The target was the putative N-acetyltransferase YjcF.

Target sequence: MITKIYMESLPKDAKVIRKAVFMEEQGFKNEFDEIDDEAAHIVIYNEKELPIATCRVFRDTQIDSYCIGRLAVLKEYRGKNIGAYVINEAEKYVFEKGGHRVDLHAQCRVSSFYQKLGFSQYGGVDDDEGCPHIWMRKLI

Starting minibinder sequence: QDPPLTPAEREDFAAFLAKLRNFKAGRARRYLIGRSQQLFGGFEFLRRLLDRMKRALDRGELDDAAIARFTAEYLGYARAQQ

Here is the predicted structure of the unmutated complex.
């Protein structure tokens, strides 16, 4: 698998994956936002150079941390630990930037995935377009 | 009843309000409000103010005028602590 990190704007490859996963599959109506303009976008490509997974990473200066969001793996590529691979690439990126901590605001139904990767819940549950979310963090 | 805000906390809340004005997308605003709820939830006034912001966002009522009114409420609160 090949990792590309895009720092200037949301690349088309990330946009397509996020539309497919969050809008078409999960029903979010307002997927894209201005955080995309400040974020680094990580895209994973398979052996055929097709984009198959993505996330975004942005600096949250209020907590001196980096927030990982919008983790998405195309449906046909799930169950192969690609989500864990994307998160590891994001942690490496944050470490290279001098960060000591990563945070995320995860859908509650996938919190166990992040727990297996060493994230711990540290906040309550809140709502994002009818989807319950929790705050999680990991020291790196 | 609330403890006084430190200068750093006042600056952080003001920066949140500035970003809230600049970011128009609901999901970005929800992130910003949610983060501030975590950081300032121990201040009863700010907790209630942030809850009202979240409700306004959920109702599609968090426009520039609403943000200006919330900002004025915060500034009054912050000044009253001095």
């Amino acid at each position: 698998m090949i990792t590309k990190i895009y720092m200037e704007s949301l690349p088309k490859d990330a946009k397509v994956i996020r539309k497919a996963v969050f809008m078409e599959e999960q029903g979010f109506k307002n997927e894209f936002d201005e955080i995309d303009d400040e974020a680094a976008h990580i895209v994973i490509y398979n052996e055929k150079e097709l984009p198959i997974a993505t996330c975004r990473v942005f600096r949250d200066t209020q907590i001196d941390s980096y927030c990982i969001g919008r983790l998405a793996v195309l449906k046909e590529y799930r169950g192969k630990n690609i989500g864990a691979y994307v998160i590891n690439e994001a942690e490496k990126y944050v470490f290279e930037k001098g960060g000591h901590r990563v945070d995320l605001h995860a859908q509650c139904r996938v919190s166990s995935f992040y727990q297996k990767l060493g994230f711990s819940q540290y906040g309550g549950v809140d709502d994002d377009e009818g989807c319950p979310h929790i705050w999680m963090r990991k020291l790196i | 009843q609330d403890p006084p805000l430190t200068p750093a906390e006042r600056e952080d809340f003001a920066a949140f309000l500035a970003k809230l004005r600049n970011f128009k997308a609901g999901r970005a605003r929800r992130y910003l409000i949610g983060r501030s709820q975590q950081l300032f939830g121990g201040f009863e006034f700010l907790r209630r103010l942030l809850d009202r912001m979240k409700r306004a966002l959920d109702r599609g009522e968090l426009d520039d005028a609403a943000i200006a009114r919330f900002t004025a409420e915060y500034l009054g609160y912050a000044r009253a602590q001095q």

Every structure and every effect on binding described here was predicted by computation, and none was measured.

The first step, Gln38→Val in the binder's second helix, left predicted binding about the same. Valine lay against the target's Tyr122 and Trp135 as glutamine had, suggesting that this contact did not need an amide. The starting design remained the reference, the best design so far, on which each new mutation was made and judged.

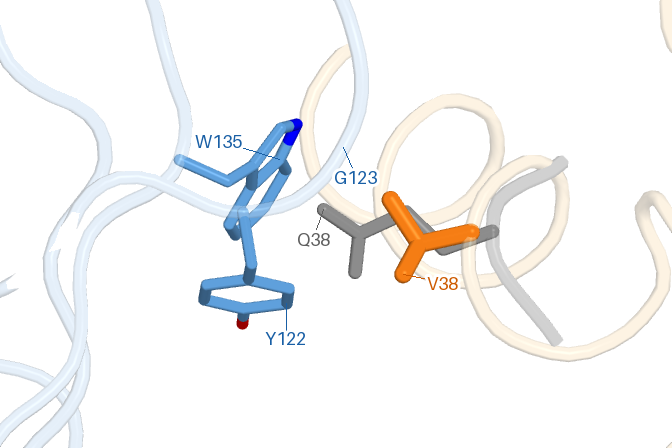
Gln38→Val beside target Tyr122, Gly123 and Trp135, with the old side chain gray, the new one orange and the target's residues blue. Throughout, dashed lines are the polar contacts of just the one model drawn; the text counts only contacts that most of the models share.

With Phe23→Arg, in the loop before the binder's second helix, computed binding went down sharply. The phenylalanine had rested against target Glu34, and the variant could not be placed reliably. Although arginine might seem to suit an acidic neighbor, the ring's broad surface may have mattered more than charge.

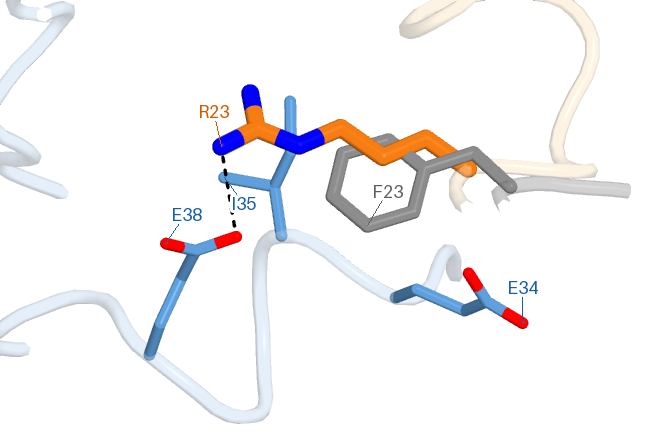
Phe23→Arg near target Glu34, Ile35 and Glu38.

Leu39→Pro was expected to reduce affinity greatly. Leucine had met target Gln62 and Ile63 from the second helix, and no dependable complex emerged without it. Proline lacks the backbone NH that a helix uses for hydrogen bonding, so it may have distorted the helix as well as removing that packing.

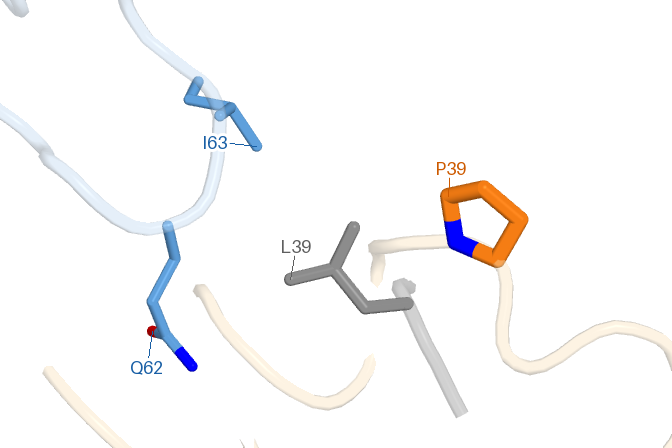
Leu39→Pro, overlaid on the reference pose, with target Gln62 and Ile63.

Ala28→Ser, early in the second helix, made predicted binding weaker. Alanine had fitted against target Asp33 and Ile35, with a backbone hydrogen bond to Asp33. The variant's placement was uncertain, so the contacts did not explain why an added hydroxyl was costly in this design.

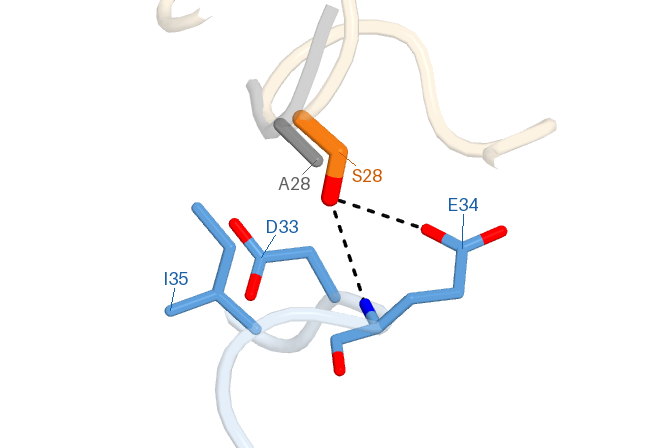
Ala28→Ser beside target Asp33, Glu34 and Ile35.

Phe23→Leu left the binder far less likely to bind, by the model. No trustworthy pose showed whether leucine could take over the contact with target Glu34. Since a nonpolar replacement fared poorly just as a charged one had, the flat aromatic shape was probably important.

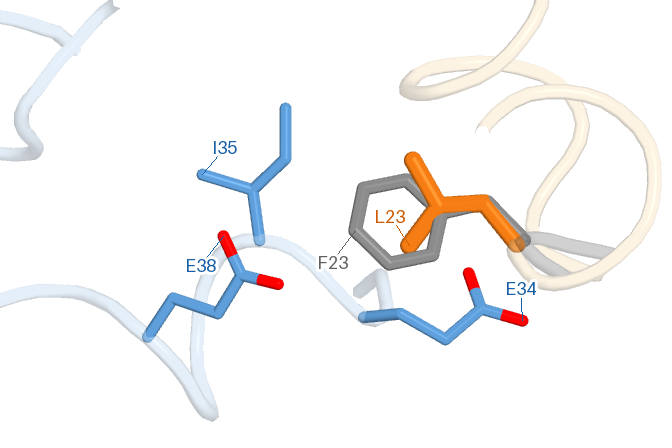
Leucine from Phe23→Leu, superimposed on the reference pose near target Glu34, Ile35 and Glu38.

Ala28→His was expected to hurt binding badly. The model found no convincing arrangement for the complex, plausibly because an imidazole ring could not fit where a methyl group had met target Asp33 and Ile35.

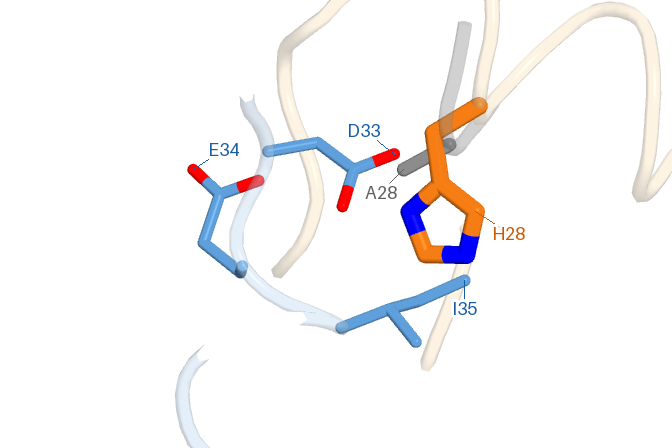
Ala28→His with target Asp33, Glu34 and Ile35.

Predicted binding was much weaker after Tyr31→Trp. From the second helix, tyrosine had nestled among target Ile35, Phe58, Asp60, Cys67 and Trp135 and formed a hydrogen bond with Asp60. The variant had no reliable pose. The bulkier indole, which lacks the hydroxyl, probably matched this largely hydrophobic pocket poorly.

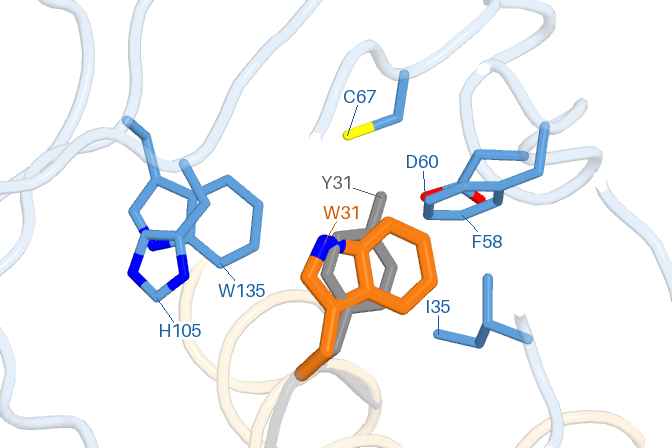
Tyr31→Trp, overlaid on the reference pose, among target Ile35, Phe58, Asp60, Cys67, His105 and Trp135.

Tyr31→Lys also sent computed binding far down, and the binding mode became uncertain. Lysine could in principle pair with target Asp60, but a flexible, charged chain was presumably a poor substitute for a ring among nonpolar residues.

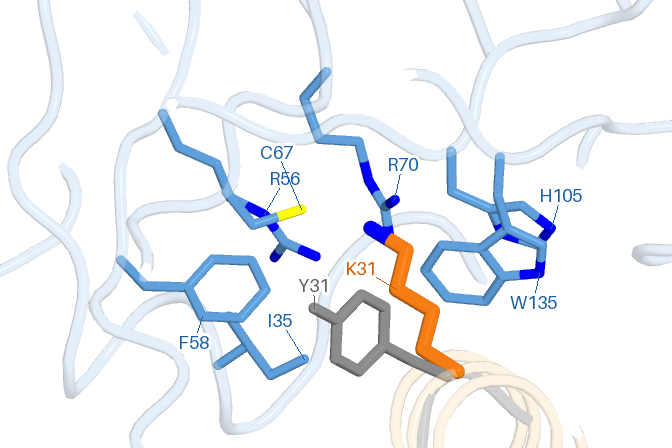
Tyr31→Lys, laid onto the reference pose, with target residues including Ile35, Arg56, Phe58, Arg70 and Trp135.

Ala28→Val was expected to reduce affinity severely. No credible complex was obtained. Valine is nonpolar like alanine, so its branched bulk was the likelier problem against target Asp33 and Ile35, perhaps along with its lower preference for helices.

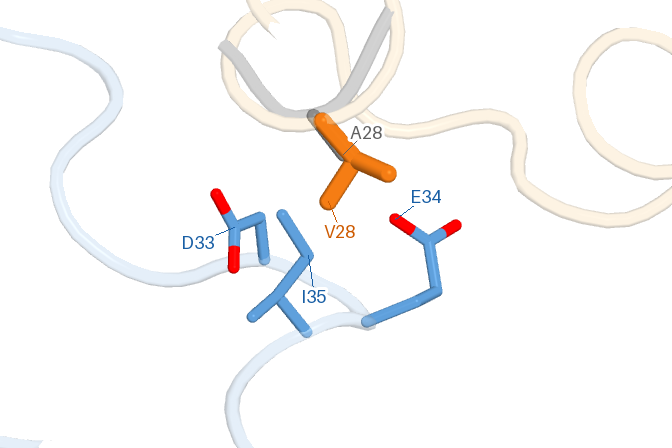
Ala28→Val, superimposed on the reference pose, beside target Asp33, Glu34 and Ile35.

Arg35→Met, in the second helix, made the design less likely to bind, by the model. Arginine had formed a salt bridge with target Asp60, made a hydrogen bond to Tyr122 and lain along Gln62, Ile63 and Trp135. The variant could not be positioned with confidence, but methionine offers length without either polar interaction, which may explain the loss.

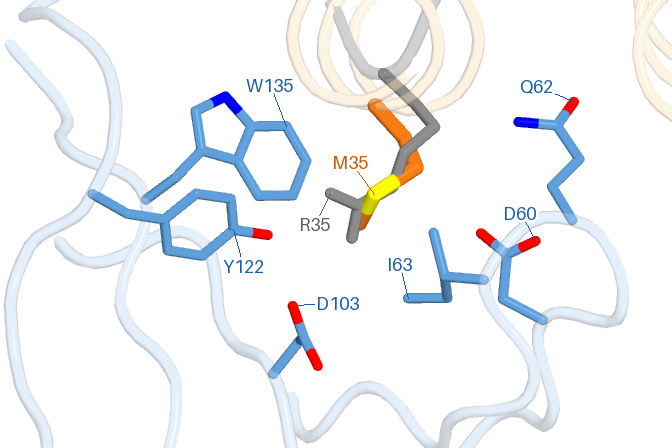
Arg35→Met among target Asp60, Gln62, Ile63, Asp103, Tyr122 and Trp135.

With Arg30→Asn, also in the second helix, computed binding went up. Asparagine gave up arginine's salt bridge and packing with target Asp128, kept the hydrogen bond to the backbone of Asp127 and added one to Asp126. Elsewhere, binder Arg27 gained contact with target Glu129, and binder Lys54 formed a hydrogen bond to the Asp127 backbone. The shorter side chain may have let this acidic stretch settle more comfortably against the binder. This variant became the reference.

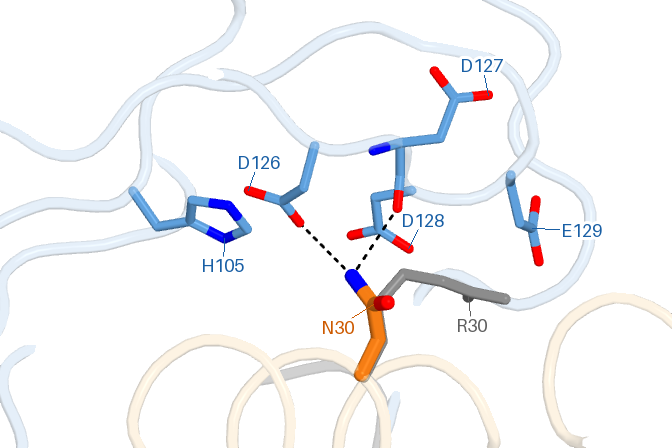
Arg30→Asn near target His105, Asp126, Asp127, Asp128 and Glu129.

Gly26→Pro was expected to enhance affinity greatly. Glycine had made no lasting contact, whereas proline leaned on the target's Asn30. Binder Arg27 also met that residue, and binder Ala28 made its backbone hydrogen bond to target Asp33, both as in the starting design. Losses included the bond from the binder's own Asn30 to target Asp126 and the contact of binder Gln38 with target Trp135. Unlike position 39, position 26 lay at the start of the helix, where proline is well tolerated and may have stiffened the backbone in a useful shape. The mutation was carried forward.

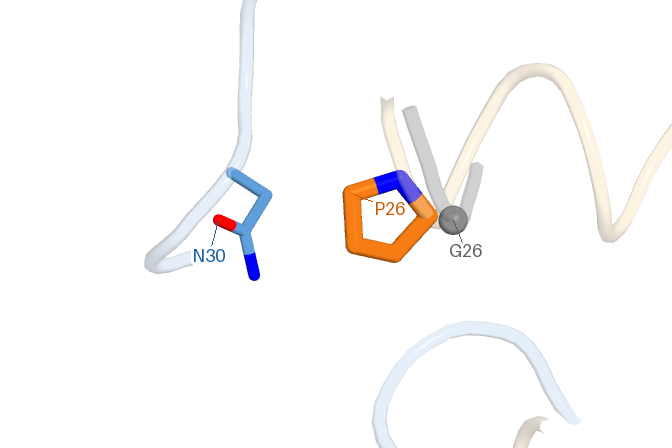
Gly26→Pro next to the target's Asn30.

On this new reference, Ala28→Met made predicted binding much weaker. The variant had no dependable pose. Like histidine and valine, methionine probably exceeded the room available beside target Asp33 and Ile35.

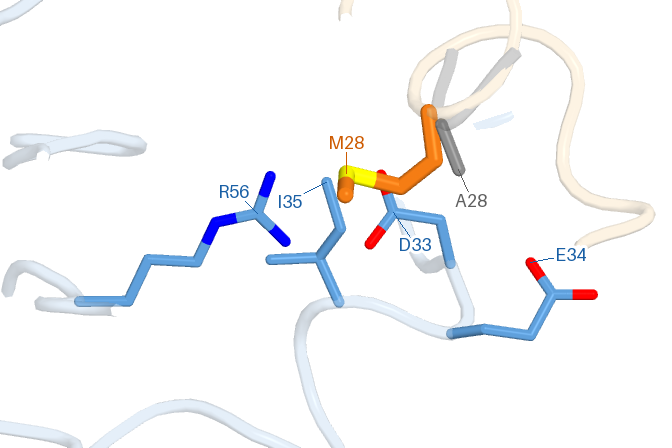
Ala28→Met, overlaid on the reference pose, with target Asp33, Glu34, Ile35 and Arg56.

Lys24→Asn, in the binder's loop, was expected to hurt binding. The backbone hydrogen bond to target Glu34 survived, and binder Arg35 even gained a salt bridge with target Asp103. The contacts therefore did not explain the decline, and lysine was retained.

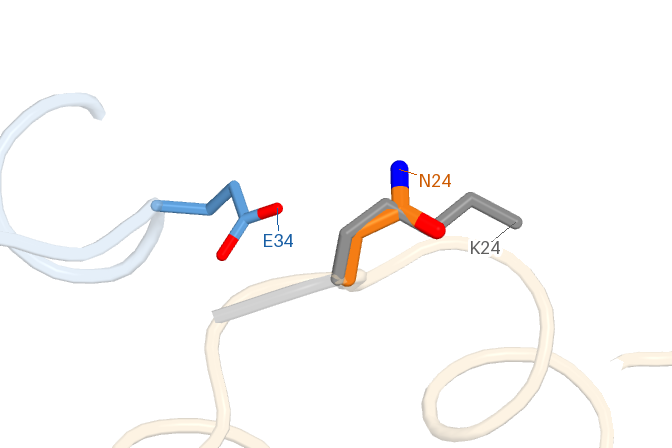
Lys24→Asn beside target Glu34.

Computed binding fell steeply with Lys54→Glu, in the third helix. Lysine's hydrogen bond to the backbone of target Asp127 disappeared, and glutamate found no stable partner, although binder Gln38 regained contact with target Trp135. Besides removing the donor, the mutation put a negative charge near an acidic stretch, where it was probably repelled.

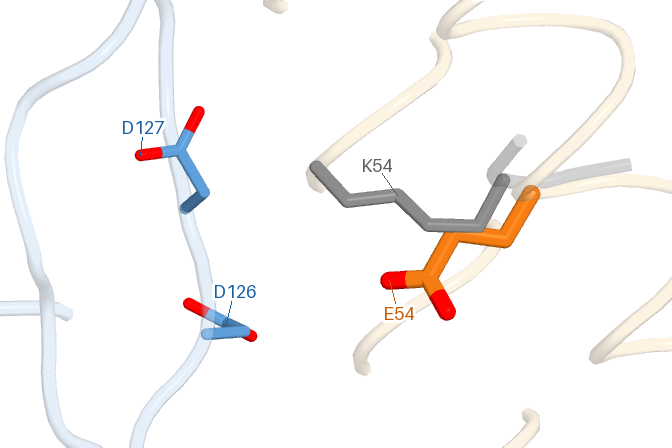
Lys54→Glu near target Asp126 and Asp127.

Gly34→Ala made predicted binding stronger. In the middle of the second helix, glycine had only grazed target Trp135. Alanine lightly brushed His105, Asp126 and Trp135, and binder Gln38 again rested against that tryptophan. With such slight direct contact, the gain may have come partly from alanine's greater preference for helices. The variant became the reference.

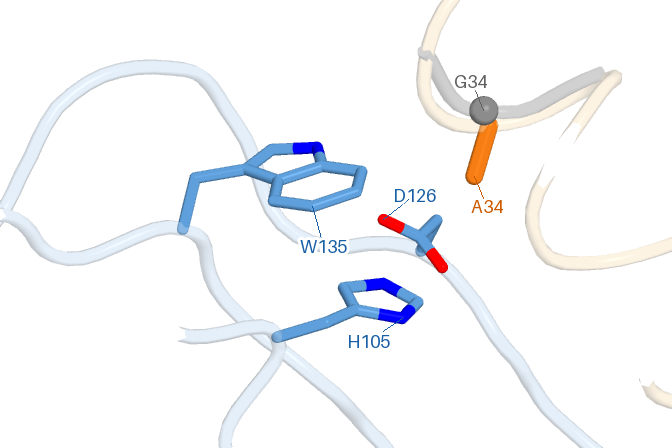
Gly34→Ala with target His105, Asp126 and Trp135.

Arg35→His was expected to reduce affinity greatly. Histidine still touched target Ile63 and Trp135, but the salt bridge with Asp60 became a hydrogen bond, and its contacts with Gln62 and Tyr122 were gone. Binder Tyr31 also lost its packing against Asp60, and added packing by binder Ala34 and Gln38 did not compensate. Together with the methionine result, this suggested a need for both reach and positive charge.

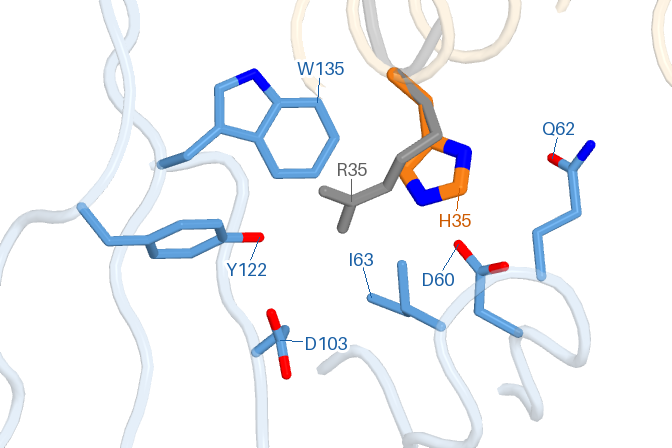
Arg35→His among target Asp60, Gln62, Ile63, Asp103, Tyr122 and Trp135.

Lys24→Asn, repeated on the reference that now carried Ala34, left computed binding essentially unchanged. The backbone hydrogen bond to target Glu34 again persisted, as suits an interaction that needs no particular side chain, while contacts elsewhere were both gained and lost. Nothing clearly accounted for the milder outcome, and the mutation was not kept.

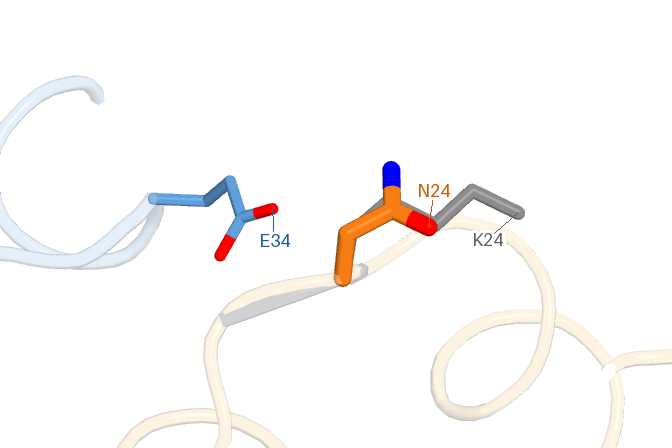
Lys24→Asn and target Glu34.

Ala28→Ser, repeated on the same reference, was expected neither to help nor to hurt. Serine kept alanine's contacts and added hydrogen bonds to target Asp33 and Glu34 and to the backbone of Glu34 and Ile35. Among other shifts, binder Tyr31 lost contact with target Cys67 and His105, and binder Arg35 lost its bond to target Tyr122, possibly offsetting the gains. The intervening mutations may have made a small hydroxyl tolerable, but alanine stayed.

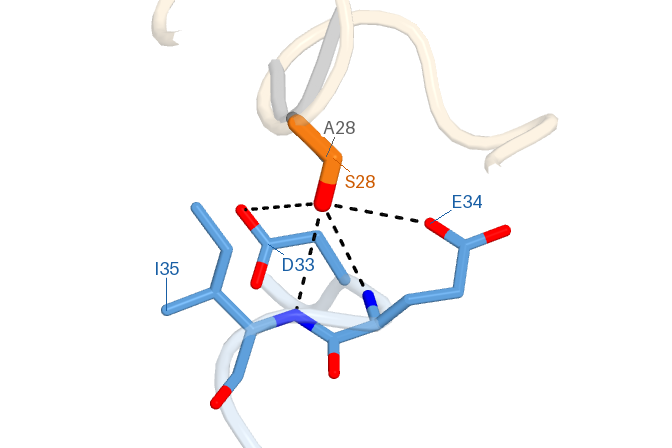
Ala28→Ser with target Asp33, Glu34 and Ile35.

The best design of the series combined Gly26→Pro, Arg30→Asn and Gly34→Ala. Its predicted binding was much stronger than that of the start, and its interface was modelled with confidence.

Final sequence: QDPPLTPAEREDFAAFLAKLRNFKAPRARNYLIARSQQLFGGFEFLRRLLDRMKRALDRGELDDAAIARFTAEYLGYARAQQ

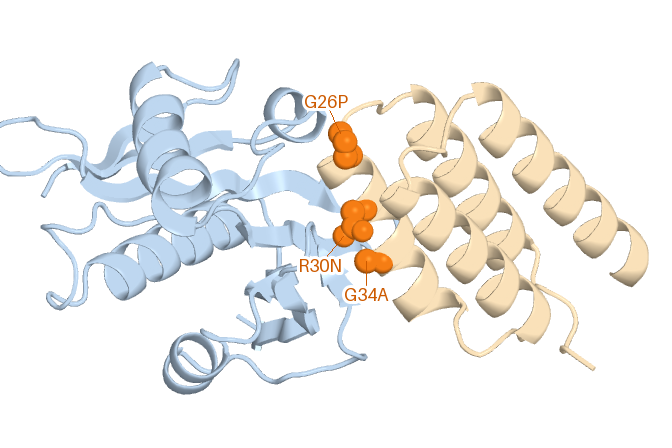
The whole final complex, with the target pale blue, the binder pale orange and the side chains that differ from the start as orange spheres.

Overall, the predictions favored a binder that met this acidic surface with its second helix and the preceding loop. The interface relied on Tyr31 in the pocket around target Phe58 and Trp135, a long, positive Arg35 reaching target Asp60, an aromatic Phe23 against target Glu34, and a very small residue at position 28, most dependably alanine. Near target Asp126 to Asp128, the model preferred a short, polar Asn30 and a positive Lys54 on the binder. Binder Arg27 formed salt bridges with target Glu31 and Asp128 but was never varied.

The predictions also favored replacing the binder's glycines at 26 and 34 with proline at the helix start and alanine within it, while position 38 accepted glutamine or valine. They argued against anything larger than serine at 28, proline at 39, a negative charge at 54, and every tested replacement of Phe23, Tyr31 or Arg35.